The target is a lipocalin-like domain-containing protein from Mesorhizobium.

Target sequence: MPPGEDVPAKYVAFSGIWGGQLDGMYDGKLAVLTITRGGNVTATYAWGDVADNKPGVADGEGKIFGNTLKLRRLPNGADVSAVIQADGTLAVTYGLADRTYTGTFTKQ

Starting nanobody, numbered sequentially along its chain: QWQLVESGGGLVQAGGSLRLSCTASGFTFSKHVMGWYRQTAGNEREWVAFILNIDITMYADSVKGRFTISRDNAKNTVYLQMNSLKPEDTAVYYCATSPSGSYDDPDYWGQGTPVTVSS

Co-folded model of the target and the binder:
């Protein structure tokens, strides 16, 4: 979870473990594990039950563009992105198939 | 050879508490997601909780606020503290893990430990 050396402060703001509920009901946690000076990220995303999907966890890679962290599509087909907010929370979007789920995650 | 052994099950009155343990061997315990599942007769195993190698925990809605999963990597052990037990919690409880980085269908299971909650 610690960022690498010489990582810009704006990228370091994404570091850590974040948790919240997608659409107010589906638990999710995003752990941003490493961040490079170029904004490349390794992360883990964990989910509880999501509609008919079993709970699980997947490792992911991603990149920070401005205030947005976008993960490469996860093995379950999900697209996850997170926007850092002025209040220090993340606005998380989780897209799976034709469905989009959103939630505010806070640092744990 | 991967081995998971549960213990701590038994008979308890509704409202009571039990602490389950699962001791692991044959793999690098600290690097794996560990989960608890439960099963009643004639039903599929139901997810209860899991704990990631980085101390992230997740719970099924039916147990939130009552159960706590934890791990002790020095002892290769995962725990399930079950409080405010209800008759509906009666089941055989299994710990489980997977060799993959994803944990959505565990491959390795213990033998299970029975829990009975009487009214």
């Amino acid at each position: 979870m610690p960022p690498g050396e010489d990582v810009p402060a704006k990228y370091v703001a994404f570091s850590g473990i974040w948790g919240g509920q997608l659409d107010g009901m589906y638990d999710g946690k995003l752990a941003v594990l490493t961040i490079t000076r170029g904004g490349n990220v390794t992360a883990t995303y964990a989910w509880g039950d999501v509609a008919d999907n079993k709970p699980g966890v997947a490792d992911g890679e991603g990149k920070i563009f401005g205030n947005t962290l976008k993960l490469r599509r996860l093995p379950n087909g999900a697209d996850v992105s997170a926007v850092i907010q002025a209040d220090g929370t993340l606005a998380v979007t989780y897209g799976l198939a034709d469905r989009t789920y959103t939630g505010t995650f806070t640092k744990q | 050879q991967w081995q998971l052994v549960e213990s701590g099950g038994g008979l308890v009155q509704a409202g009571g508490s039990l602490r389950l343990s699962c001791t692991a061997s044959g793999f690098t315990f600290s690097k794996h997601v560990m989960g608890w599942y439960r099963q009643t007769a004639g039903n599929e195993r139901e997810w209860v909780a899991f704990i990631l190698n980085i101390d992230i925990t997740m719970y099924a809605d039916s147990v939130k606020g009552r159960f706590t999963i934890s791990r002790d990597n020095a002892k290769n052990t995962v725990y399930l503290q079950m409080n405010s037990l209800k008759p509906e919690d009666t089941a055989v409880y299994y710990c489980a893990t997977s060799p993959s980085g994803s944990y959505d269908d565990p491959d390795y299971w213990g033998q299970g430990t029975p829990v009975t909650v009487s009214s």

All structures and outcomes here are computed predictions, with no binding measurements behind them.

The first variant makes S102T in the binder's CDR3, where serine grazes target V57, A58 and P75. Predicted affinity goes up, and this becomes the running best. Threonine only brushes target V57 and P75, so the contacts do not explain the gain.

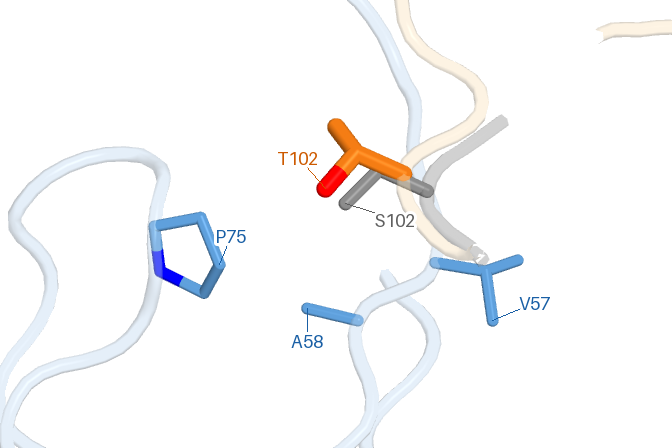
S102T beside target V57, A58 and P75, with the old side chain gray, the new one orange and target residues blue. Here and below, any dashes link polar atoms that lie close in one sampled model; a bond that most other predictions lack is treated as absent in the text.

Next comes G101R, at a CDR3 glycine in faint contact with target V57. Predicted recognition of the target improves, and the edit is kept. Arginine forms a salt bridge with target D59, which probably outweighs the loss of a backbone hydrogen bond between binder Y103 and target V57.

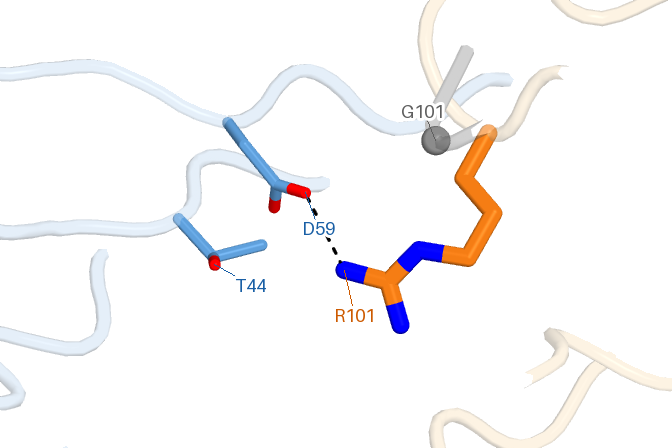
G101R with target T44 and D59.

F50V changes a CDR2 phenylalanine that lies against target A46, P55, G56 and V57. Computed affinity is far lower than in the running best, so F50 stays. No reliable bound structure emerges, but valine is plausibly too short to cover this largely nonpolar patch.

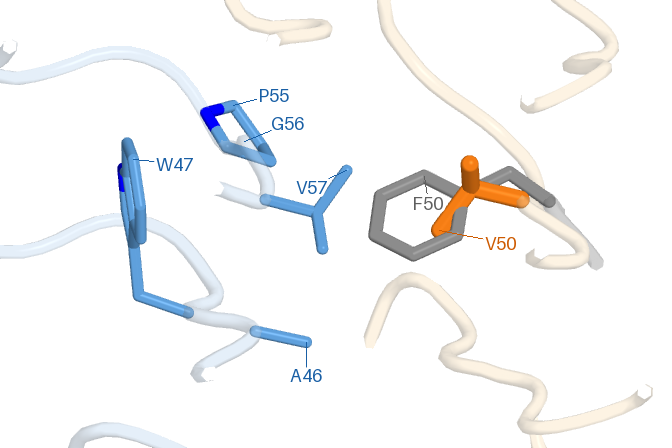
F50V with target A46, W47, P55, G56 and V57.

The next variant pairs F50T, over the same patch, with Y103I, at a CDR3 tyrosine that now only skims target V57. Predicted affinity falls steeply, and neither edit is kept. The binder cannot be placed with confidence. Losing the ring at position 50 may be enough to explain the fall, leaving the effect of Y103I unknown.

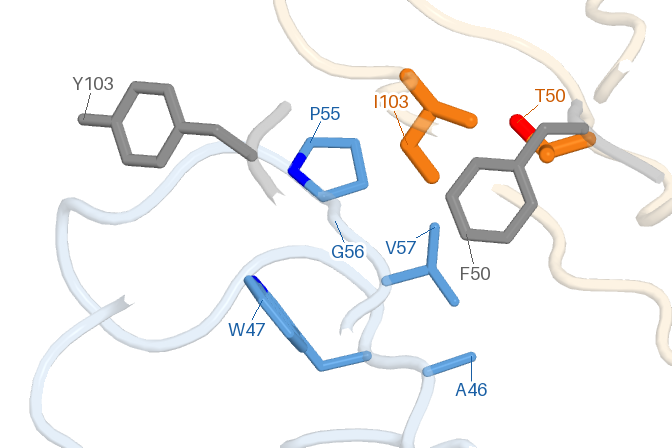
F50T and Y103I with target A46, W47, P55, G56 and V57.

F50H puts a smaller, more polar ring in place of the phenylalanine covering that patch. Modelled affinity goes down, and the edit is dropped. Histidine holds on to target P55 and G56 but loses A46 and V57, suggesting that a flat ring does part of the job, while size and hydrophobicity also matter.

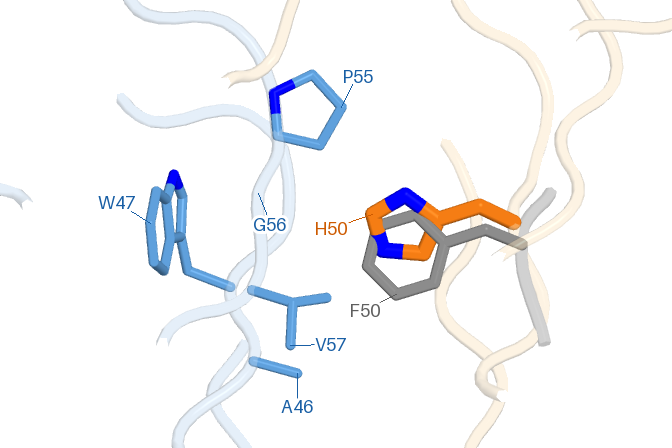
F50H with target A46, W47, P55, G56 and V57.

R101S replaces the binder arginine paired with target D59. Predicted recognition is far poorer than in the running best, which keeps R101. Serine makes only glancing contact with target V57, A58 and D59. The backbone bond from binder Y103 to target V57 returns, but apparently cannot make up for the salt bridge.

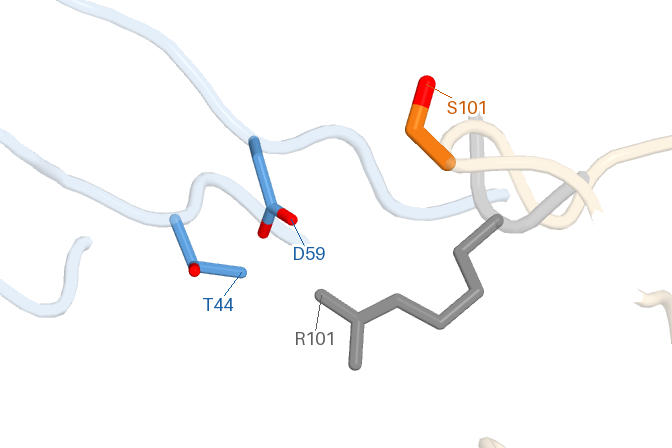
R101S with target T44 and D59.

T102S and D104S come together in CDR3, where threonine brushes target V57 and P75, and aspartate brushes target K54 and P55. Computed affinity is similar, so the running best is unchanged. Contacts remain light, with S102 adding target A58 and S104 adding target G56. Since threonine earlier beat serine, D104S may be offsetting a loss, though it is not tested alone.

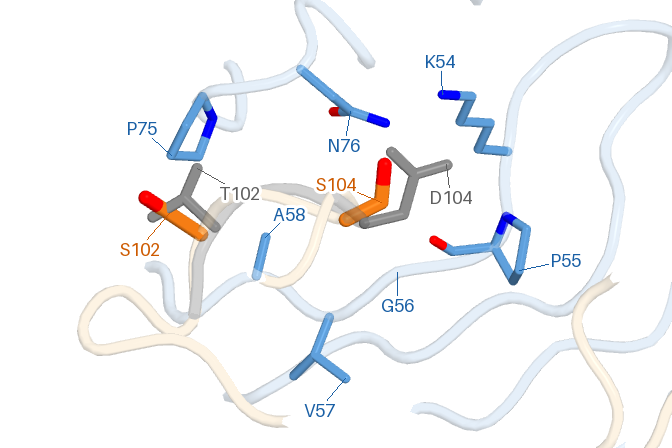
T102S and D104S with target K54, P55, G56, V57, A58 and P75.

T102Y with D104S changes the same two lightly engaged binder residues. Predicted affinity climbs, and both edits enter the running best. Tyrosine rests against target A58, P75 and N76, while S104 remains marginal. In CDR2, D55 gains contact with target I17 and a backbone hydrogen bond to target K29, as L52 and I56 leave target V57 and I17, respectively. Binder Y103 also regains its backbone bond. This variant differs from the previous one only at position 102, so tyrosine makes the difference between them, probably by covering surface that serine cannot reach.

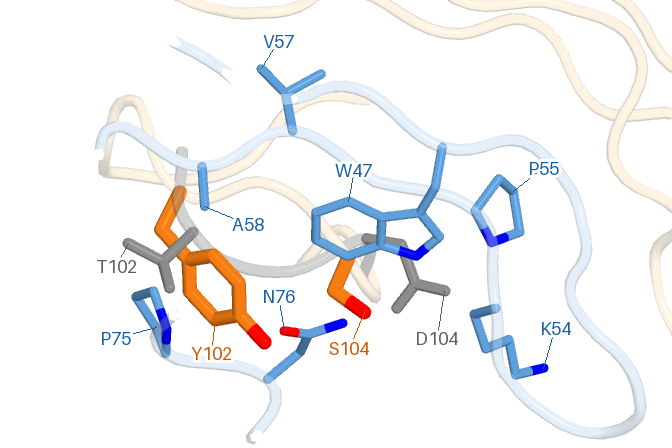
T102Y and D104S with target K54, P55, A58, P75 and N76.

I56K changes a CDR2 isoleucine that now leans on target T44. Modelled affinity goes sharply down, and I56 stays. There is no dependable bound structure to inspect, but lysine may sacrifice nonpolar contact while bringing a like charge near target K29.

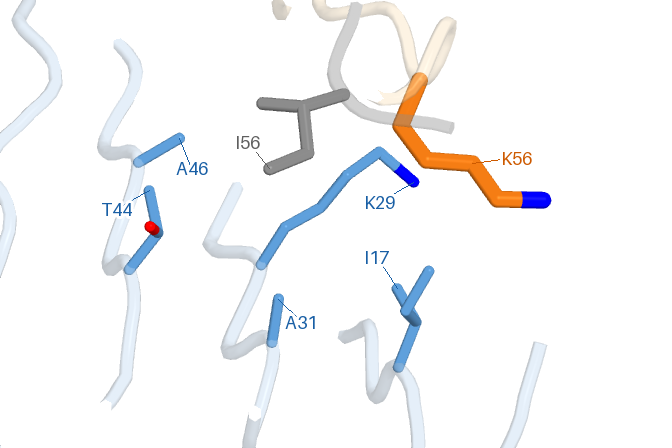
I56K with target I17, K29, A31, T44 and A46.

Another variant combines I56K, beside target T44, with M58G, at a CDR2 methionine nestled against target D27, K29, A46 and W47. Predicted recognition is far poorer, and both edits are discarded. The binder's placement is again uncertain. Glycine would remove the methionine's packing, but I56K is already very costly alone, so the share due to M58G is unknown.

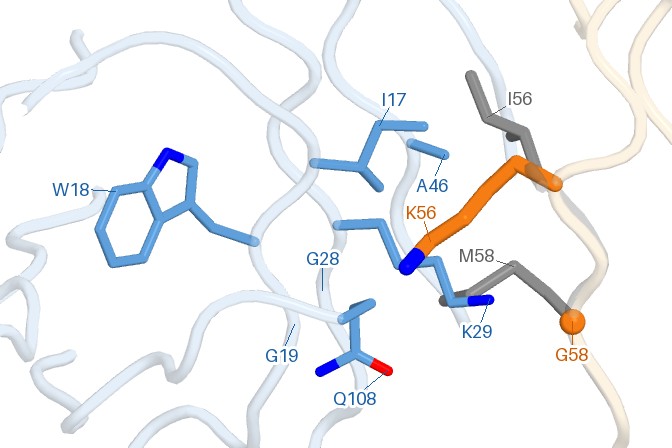
I56K and M58G, laid onto the earlier design's pose, with target I17, G28, K29 and A46.

L52I and Y103W alter a CDR2 leucine grazing target T44 and V57, and the CDR3 tyrosine whose backbone bonds to that valine. Computed affinity is lower, and the running best stands. Isoleucine settles against target V57, and tryptophan keeps the backbone bond, which needs no particular side chain. Binder D55 loses its hydrogen bond to target K29, a possible cost that cannot be assigned to either edit.

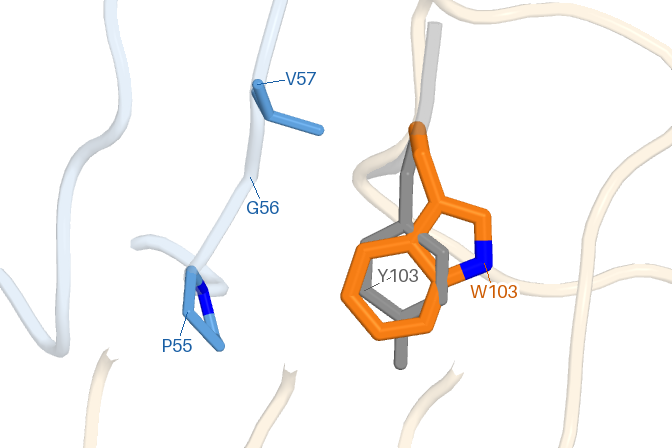
Y103W with target P55, G56 and V57.

S104W replaces a CDR3 serine in light contact with target W47, K54, P55 and G56. Predicted affinity drops, so serine stays. For all its bulk, tryptophan only skims target P55, G56 and V57. Binder L52 and I56 gain contacts, but binder V33 loses target V57, and binder D55 loses target I17 and K29. The large ring may shift the binder without adding a good fit of its own.

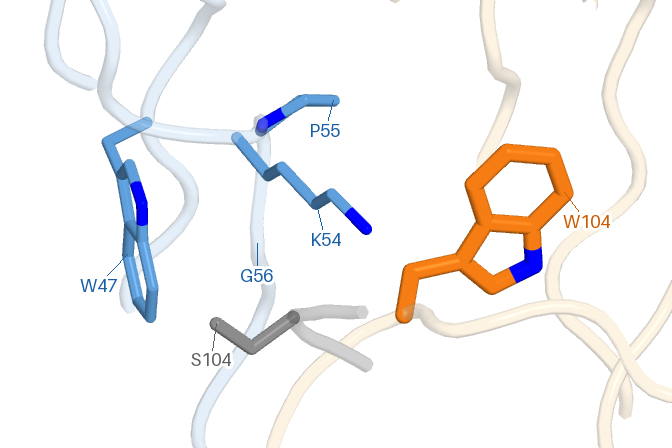
S104W with target W47, K54, P55 and G56.

D55G and Y102S replace the binder aspartate that meets target I17 and K29, and the tyrosine lying on target A58, P75 and N76. Modelled affinity goes down, and neither edit is carried forward. Glycine makes no lasting contact and serine only faint ones, although binder L52 and I56 pick up packing. Losing the tyrosine probably contributes, given the earlier comparison with serine, but the two effects cannot be separated here.

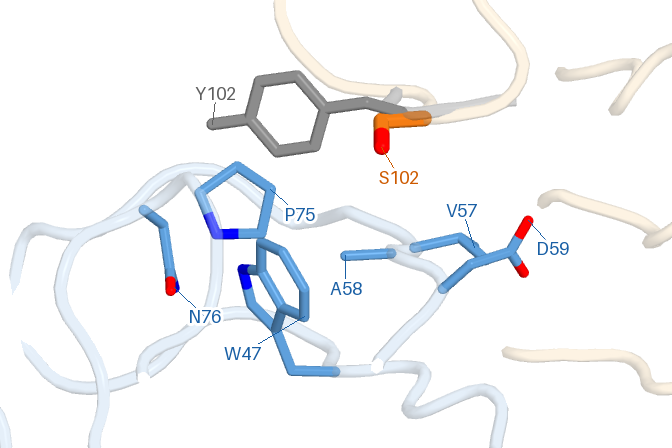
Y102S with target V57, A58, D59, P75 and N76.

R101M swaps the binder arginine that pairs with target D59 for a long, uncharged side chain. Predicted recognition is poorer, so arginine remains. Methionine lies against target D59 without a salt bridge, and binder D55 loses its contacts while binder L52, I56 and Y102 gain some. The penalty is milder than serine's in an earlier background, suggesting that reach helps and positive charge helps further.

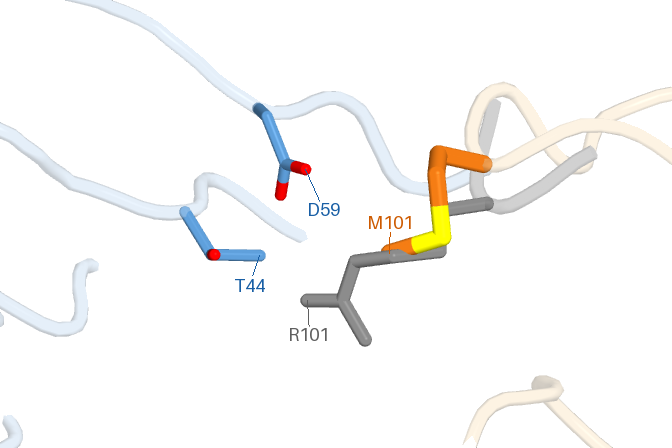
R101M with target T44 and D59.

F50I puts a branched hydrophobic residue in place of the binder ring covering target A46, P55, G56 and V57. Computed affinity is far lower, and F50 is retained. Isoleucine merely grazes target G56 and V57, and binder D55 disengages as binder L52 and I56 gain contacts. Hydrophobicity alone seems insufficient: even polar histidine costs less, which points to a need for a broad, flat ring.

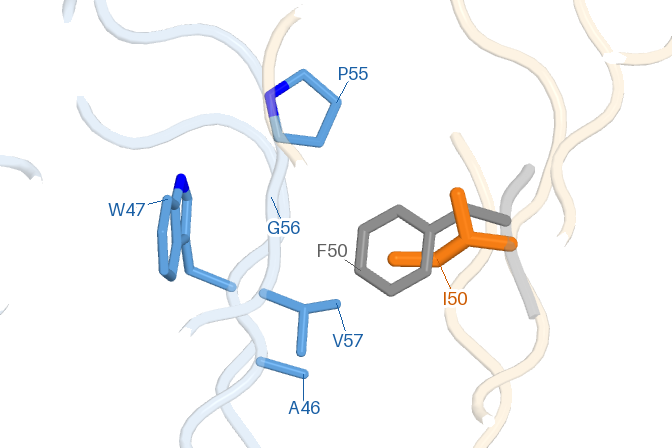
F50I with target A46, W47, P55, G56 and V57.

D55S changes the CDR2 aspartate that touches target I17 and makes a backbone hydrogen bond to target K29. Predicted affinity is roughly preserved, and the running best keeps D55. Serine makes both contacts too, so the negative charge appears dispensable.

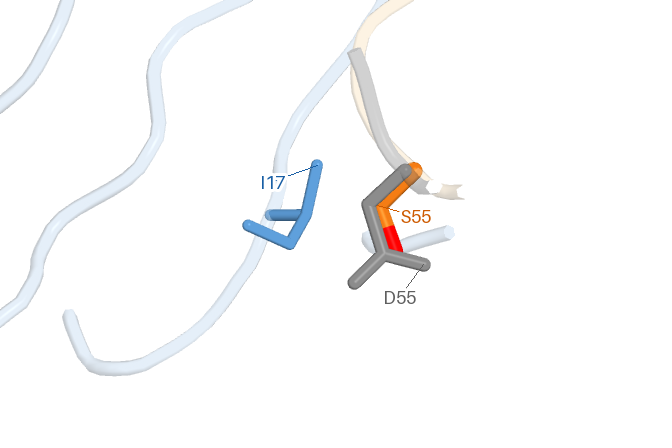
D55S with target I17.

The best design overall carries G101R, S102Y and D104S relative to the start. Its predicted binding is far better than the starting nanobody's, and its interface is modelled with moderate confidence.

Final sequence: QWQLVESGGGLVQAGGSLRLSCTASGFTFSKHVMGWYRQTAGNEREWVAFILNIDITMYADSVKGRFTISRDNAKNTVYLQMNSLKPEDTAVYYCATSPSRYYSDPDYWGQGTPVTVSS

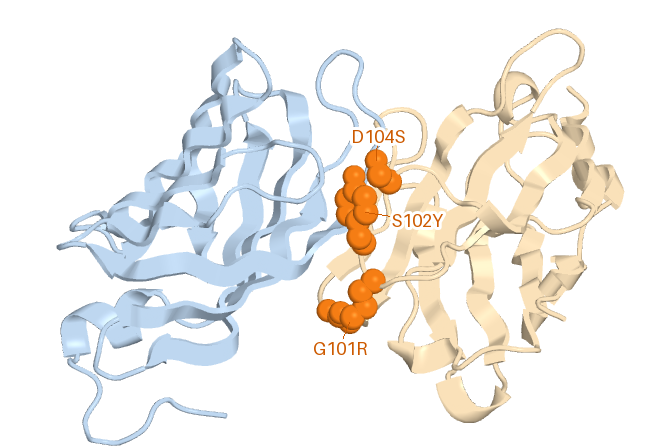
The whole final complex, with the target pale blue, the binder pale orange and side chains that differ from the start as orange spheres.

Against this target, the predictions favor a binder with a flat, hydrophobic phenylalanine at position 50 over target A46, P55, G56 and V57. They also favor a long, positive arginine at 101 to pair with target D59, and a broad tyrosine at 102 against target A58, P75 and N76. Nonpolar binder I56 and M58 are best retained, though the case for M58 rests mainly on its contacts. The modelled interface also uses backbone hydrogen bonds from binder D55 and T57 to target K29, and from binder Y103 to target V57. In the binder's framework, W47 meets target G48 and P55, and K64 pairs with target D27, but no variant tests either. Binder position 55 accepts aspartate or serine, and a small serine suits 104. The predictions argue against smaller or branched residues at 50, losing the charge at 101, lysine at 56 and a bulky tryptophan at 104.